# Tuning a minibinder against a DUF2949 protein

The target was a DUF2949 domain-containing protein from Oscillatoriales.

Target sequence: MKGNRHDNHILQFLQEELLISTSEIAVALRHFERSGGSLPMVLYQYGFVTIEQLSRIFDWQKYQMPICPVSTQAWIG

Starting minibinder: ESEYERYVRLLQRLINLAEKMAKRGSKERRKAIEEIIKILKKMLEYLKENKDFFESNYNFIYSLMSYEDLVELAKRNGLDELAEYVESQ

Backbone model:
């Protein structure tokens, strides 16, 4: 079963647009699941994204959370 | 002052401070500051566009960028004055 289609779009963006490896994403997800917070900031803290890529993630997310960020976007961030 | 209003004011002040800092330093440092300003402005715009939601659900602001995240962003880029300002809040 694919999970929520909109929740998986950030992971697709990270892989396809920012070319972040699946192993880097897996590391960031494990940390994020244990400590919470913001997935983009976890990626940045681990050095997996540059400050420019971080800015692109925030820009992308603005278009993904227009009215109800809770159920879909609450967040991966 | 609500939590929403306080966070919005924080972002506005961080942007102003970062813009002053962007006038000095190496080219690499100034470019990093410009990206930080873009991030802060995007967050500010998003919070204002969705004011009613975030006023009622202010804890979701912190899942976008917590105070600790702001400090980390500032420190990673050598912006100690920015980090100190956030820490004093």
């Amino acid at each position: 079963m694919k999970g929520n289609r909109h929740d998986n779009h950030i992971l697709q963006f990270l892989q396809e647009e920012l070319l972040i490896s699946t192993s880097e994403i897996a590391v960031a997800l494990r940390h994020f699941e244990r400590s919470g917070g913001s997935l983009p900031m976890v990626l940045y803290q681990y050095g997996f994204v540059t400050i420019e890529q971080l800015s692109r993630i925030f820009d992308w997310q603005k278009y993904q959370m227009p009215i109800c960020p809770v159920s879909t976007q609450a967040w991966i961030g | 002052e609500s939590e929403y209003e306080r966070y919005v004011r924080l972002l506005q002040r961080l942007i102003n401070l970062a813009e002053k800092m962007a006038k000095r330093g190496s080219k690499e440092r100034r470019k990093a500051i410009e990206e930080i300003i873009k991030i802060l402005k995007k967050m500010l715009e998003y919070l204002k566009e969705n004011k009613d939601f975030f006023e009622s659900n202010y804890n979701f602001i912190y899942s976008l960028m917590s105070y600790e995240d702001l400090v980390e962003l500032a420190k990673r880029n050598g912006l100690d004055e920015l980090a100190e300002y956030v820490e004093s809040q």

Every structure and outcome here was computed, and none was confirmed by experiment.

## Mutant 1

With glutamate 35 swapped to lysine, the binder was predicted to bind far less avidly than the parent sequence. Glu35, in helix 2, had rested against the target's Ile51 and Glu52. A positive charge might seem to suit that acidic neighbor, yet no reliable complex emerged, and the contacts did not explain why.

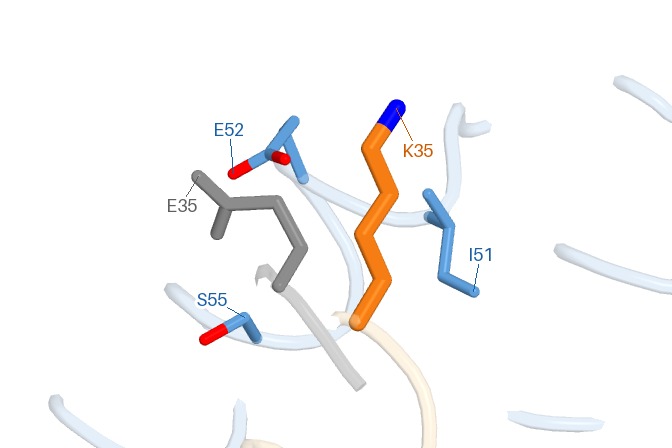
Glutamate 35 (gray) to lysine (orange), with target Ile51, Glu52 and Ser55 (blue). Here and below, any dashes link polar atoms that lie close in one sampled model; the text goes by what most predictions agree on, which may be fewer bonds.

## Mutant 2

Changing glutamate 35 to methionine and asparagine 50 to leucine was predicted to make a much poorer binder, with no dependable placement. Loop residue Asn50 had lacked a steady contact, so suspicion fell on Glu35 again, though the swaps were not separated.

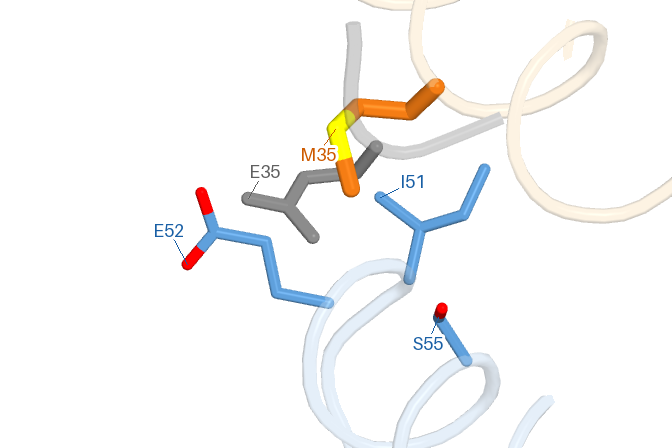
Glutamate 35 to methionine, with target Ile51, Glu52 and Ser55.

## Mutant 3

After asparagine 77 became phenylalanine, the modelled hold was looser than the parent's, and the pose uncertain. Asn77, in helix 5, had hydrogen-bonded to the target's Tyr44, which a phenyl ring cannot do.

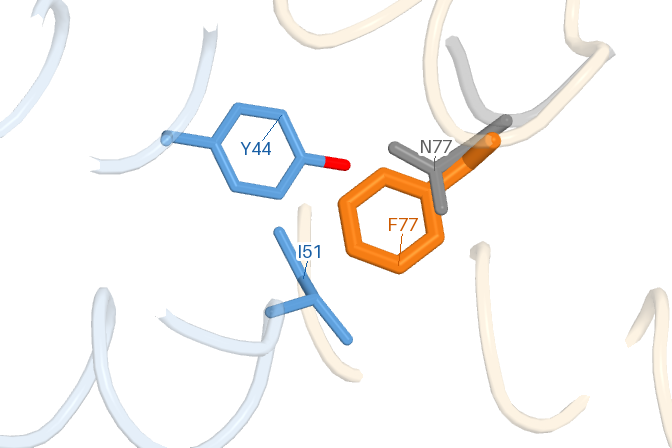
Asparagine 77 to phenylalanine, overlaid on the parent pose, with target Tyr44 and Ile51.

## Mutant 4

With isoleucine 39 to lysine, leucine 64 to phenylalanine and asparagine 77 to valine, predicted affinity fell sharply and no credible pose remained. Ile39 had nestled against the target's Leu54, Ser55 and Phe58, a largely greasy patch probably unsuited to charge. But valine also gave up Asn77's hydrogen bond, and the swap at 64 added bulk where the binder's backbone met the target's Ser38.

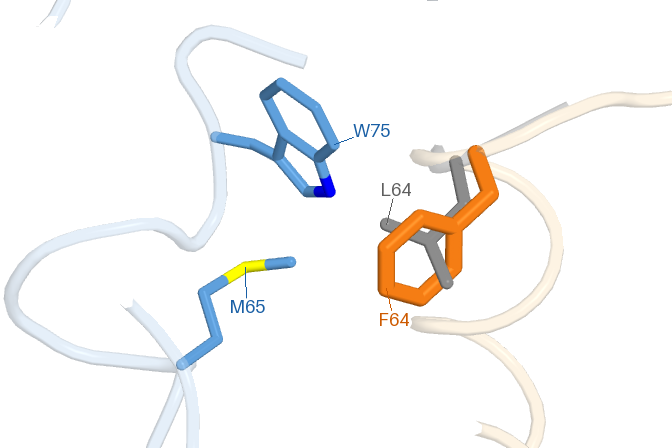
Leucine 64 to phenylalanine, overlaid on the parent pose, with target Met65 and Trp75.

## Mutant 5

Swapping tyrosine 46 to asparagine and arginine 76 to phenylalanine was expected to make binding far less avid. Tyr46 had leaned on the target's Met65, while Arg76 had hydrogen-bonded to the backbone of its Tyr44 and Gln45. Either loss could have left the docking as uncertain as it was.

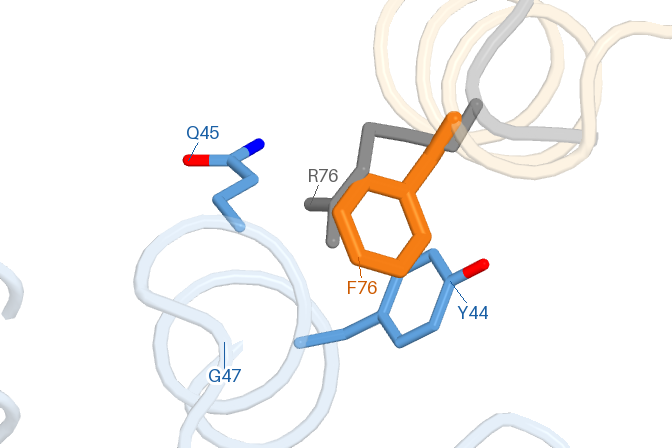
Arginine 76 to phenylalanine, overlaid on the parent pose, with target Tyr44, Gln45 and Gly47.

## Mutant 6

Isoleucine 36 to leucine, tyrosine 46 to arginine and phenylalanine 53 to tyrosine gave a poorer predicted binder, without a convincing pose. Ile36 had touched the target's Ile51, and Phe53 had grazed its Ile67. Arginine near the target's Lys62 may have been repelled, but that swap was not tested alone.

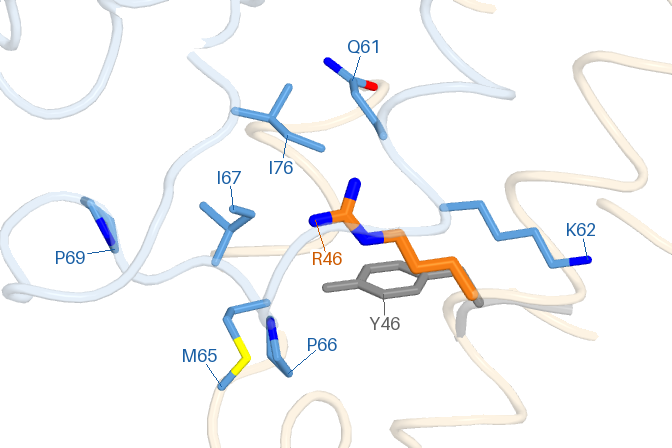
Tyrosine 46 to arginine, with target residues including Gln61, Lys62 and Met65.

## Mutant 7

After lysine 38 to asparagine and glutamate 49 to glutamine, the predicted grip was far looser and the placement unreliable. Lys38 had only brushed the target's Ser55, whereas Glu49 had formed a salt bridge with its Lys62. Neutralizing that acid seemed the likelier cause.

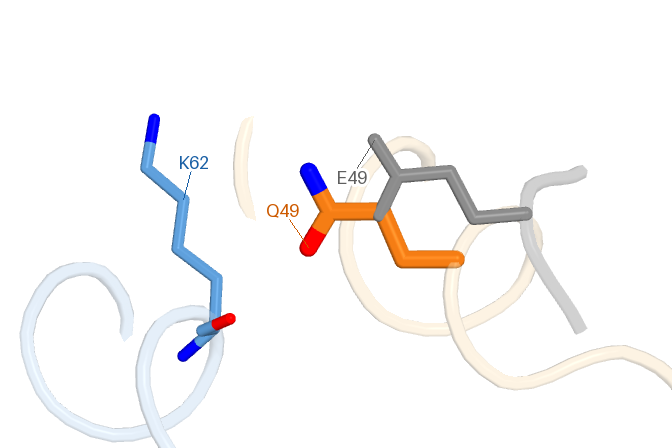
Glutamate 49 to glutamine, with target Lys62.

## Mutant 8

With tyrosine 46 to isoleucine and phenylalanine 53 to tyrosine, predicted affinity rose, and this mutant became the parent sequence. Ile46 kept the contact with the target's Met65 and added Lys62, while Tyr53, in helix 3, settled against the target's Cys68. The binder's Lys42, Phe54 and Ser63 also gained contacts, with target Phe58, Met65 and Ser38 respectively. A compact hydrophobe at 46 may have let the surfaces close up, though the swaps shared the credit.

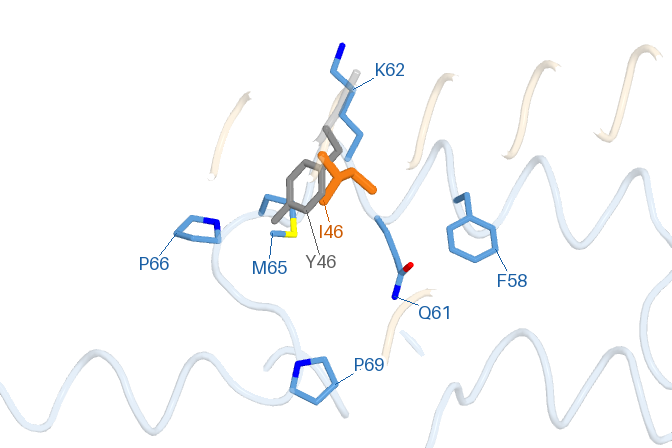
Tyrosine 46 to isoleucine, with target residues including Phe58, Lys62 and Met65.

## Mutant 9

A binder carrying glutamate 35 to lysine, tyrosine 53 to glutamate and arginine 76 to alanine was expected to bind far less avidly than its parent, and it found no trustworthy pose. It gave up Glu35's hydrogen bond to the target's Ser55, the ring against Cys68 and Arg76's bonds to the target backbone. Lysine 35 had already been costly alone.

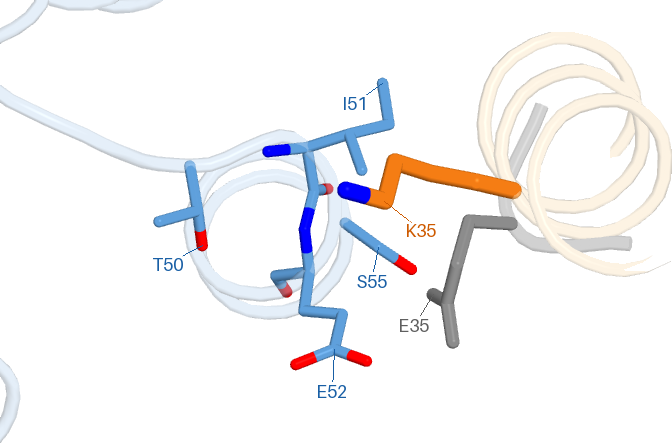
Glutamate 35 to lysine, overlaid on the parent pose, with target Thr50, Ile51, Glu52 and Ser55.

## Mutant 10

Lysine 38 to glutamate, isoleucine 39 to methionine and isoleucine 46 to glutamate were predicted to leave a much poorer binder, with its position unresolved. Both isoleucines had supplied nonpolar packing, 39 around the target's Leu54 and Phe58, and 46 against its Lys62 and Met65. A flexible chain and an acid were plausibly poor substitutes.

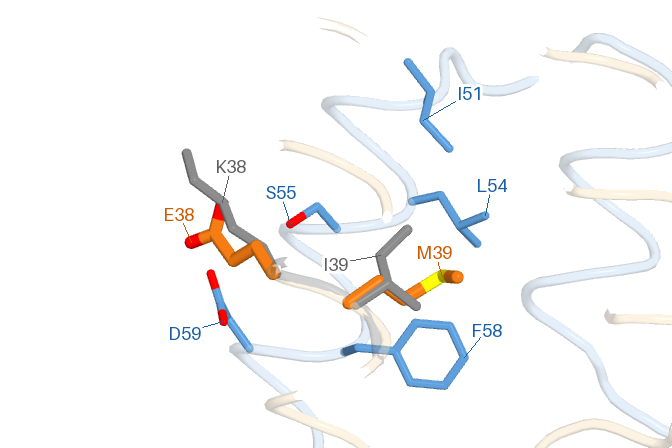
Isoleucine 39 to methionine and lysine 38 to glutamate, overlaid on the parent pose, with target residues including Leu54, Phe58 and Asp59.

## Mutant 11

After glutamate 49 to aspartate, asparagine 50 to glutamine and leucine 64 to glutamine, the binder held on far more loosely in the prediction. Asp49 lost the salt bridge to the target's Lys62, perhaps because it was too short, and Gln50 only skimmed the target's Met65. Gln64 kept its backbone bond to target Ser38 but lost leucine's packing on Phe58, and the binder's Ser63 let go of Ser38.

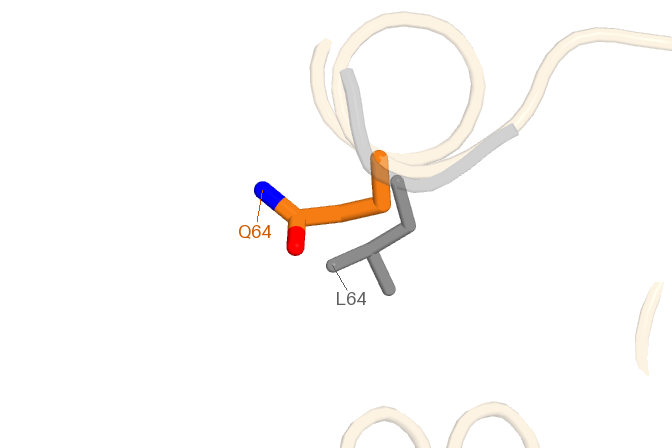
Leucine 64 to glutamine, with the old binder overlaid on the new pose.

## Mutant 12

With glutamate 1 to proline and aspartate 69 to asparagine, predicted affinity fell. Position 1 had no steady contact before or after. Asp69, in helix 5, had lain against the target's Met41, but the binder now docked differently and Asn69 had no regular partner.

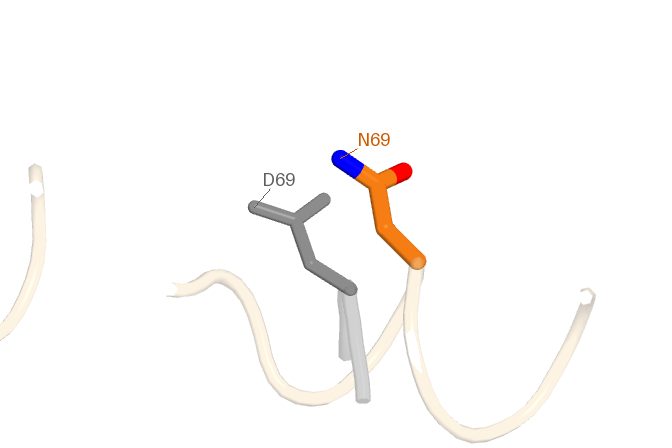
Aspartate 69 to asparagine, with the old binder overlaid on the new pose.

## Mutant 13

Swapping phenylalanine 54 to tyrosine was expected to make binding more avid, and the swap was carried forward. The ring left the target's Met65 and only grazed Pro66 and Ile67. The binder's Tyr53 gained the target's Pro66, while Ile46 and Asn50 lost Met65. These contacts did not readily explain the improvement.

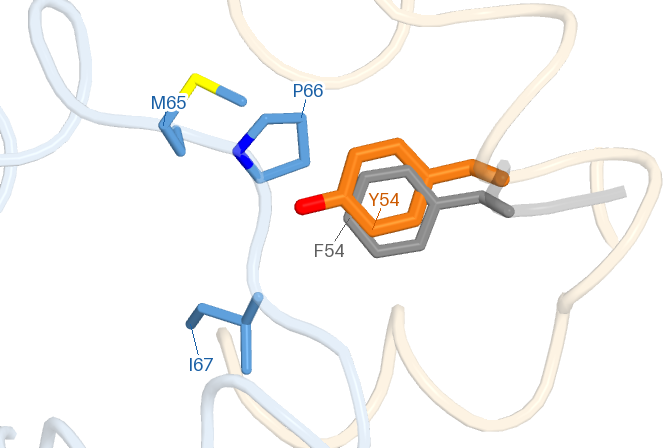
Phenylalanine 54 to tyrosine, with target Met65, Pro66 and Ile67.

## Mutant 14

Isoleucine 39 to valine, tyrosine 54 back to phenylalanine and glutamate 72 to phenylalanine made a better predicted binder, which became the parent sequence. Val39 released the target's Ile51 but kept Leu54, Ser55 and Phe58. Phe54 met the target's Met65 and Ile67, and the binder's Asn50 and Tyr53 also reached Met65.

In helix 5, position 72 traded the target's Met41 for Tyr44 while keeping Gln45. Pairing aromatic rings there may have helped, but no swap was isolated.

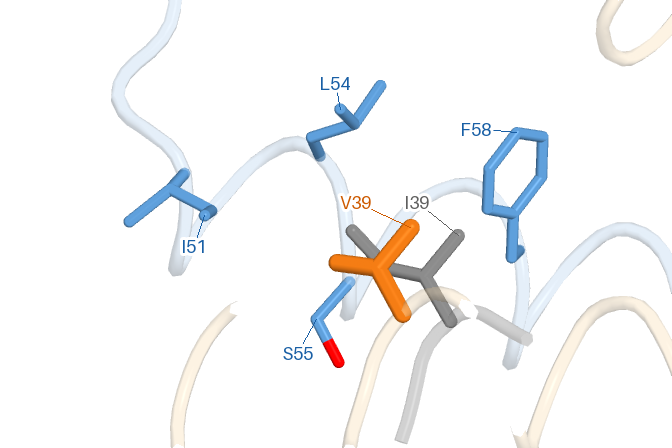
Isoleucine 39 to valine, with target Ile51, Leu54, Ser55 and Phe58.

## Mutant 15

After glutamate 28 to alanine, phenylalanine 60 to glutamate and arginine 76 to alanine, the modelled hold was much looser. Position 28 had no steady partner either way, Glu60 lost a glancing contact with the target's Ile67, and Ala76 still touched its Tyr44. The binder's Lys42 and Leu64 slipped off target Ser55 and Ile67 respectively, suggesting a wider disturbance.

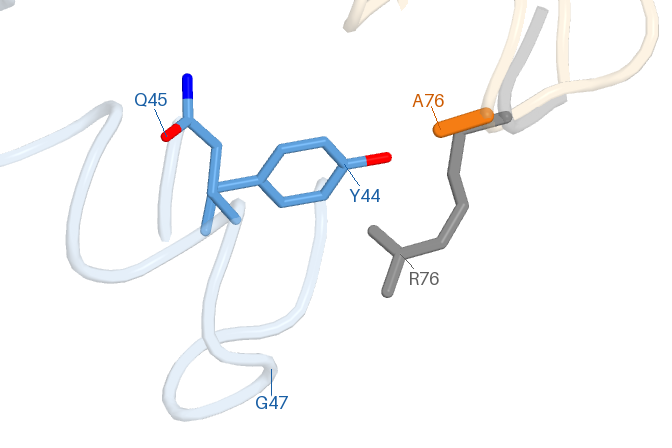
Arginine 76 to alanine, with target Tyr44, Gln45 and Gly47.

## Mutant 16

With aspartate 69 swapped to asparagine on its own, predicted affinity dropped steeply. Asn69 stayed against the target's Met41 but lost the hydrogen bond to Gln45, for which a carboxylate was probably the stronger acceptor. The binder's Tyr53, Phe54 and Ser63 also lost contacts, although Phe60 gained the target's Thr72.

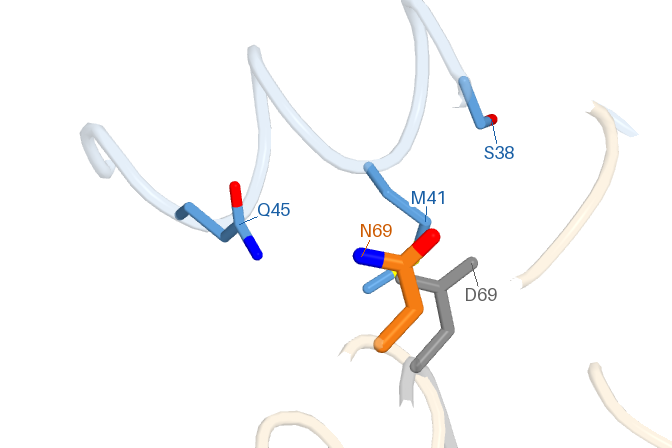
Aspartate 69 to asparagine, with target Ser38, Met41 and Gln45.

## What the target wants

The best design was mutant 14, predicted to bind far better than the start through a confidently modelled interface. It carried Val39, Ile46, Tyr53 and Phe72.

Final minibinder: ESEYERYVRLLQRLINLAEKMAKRGSKERRKAIEEIIKVLKKMLEILKENKDYFESNYNFIYSLMSYEDLVFLAKRNGLDELAEYVESQ

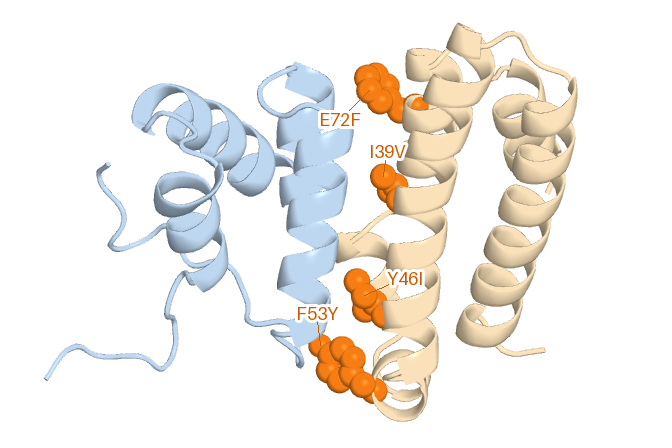
The final complex, with the target pale blue, the binder pale orange and side chains that differ from the start as orange spheres.

The predictions favored branched hydrophobes at binder positions 39, 46 and 64 around the target's Phe58, and aromatic rings at 53 and 54 along its Met65 to Ile67 loop. The target's Tyr44 was met by the binder's Phe72, Leu73 and Arg76, with a hydrogen bond from Asn77.

They also favored keeping the binder's acids: Glu45 and Glu49 for the target's Lys62, Asp69 for its Gln45, and Glu35 despite the like charge of its Glu52. Binder Lys42 paired with target Asp59, and the backbone at 63 and 64 bonded to target Ser38.

The clearest things to avoid, each tested alone, were lysine at 35, asparagine at 69 and phenylalanine at 77. On the weaker evidence of combined swaps, the predictions also disfavored charge at 39 or 46, a polar side chain at 64, a shorter or neutral one at 49, and the loss of Arg76.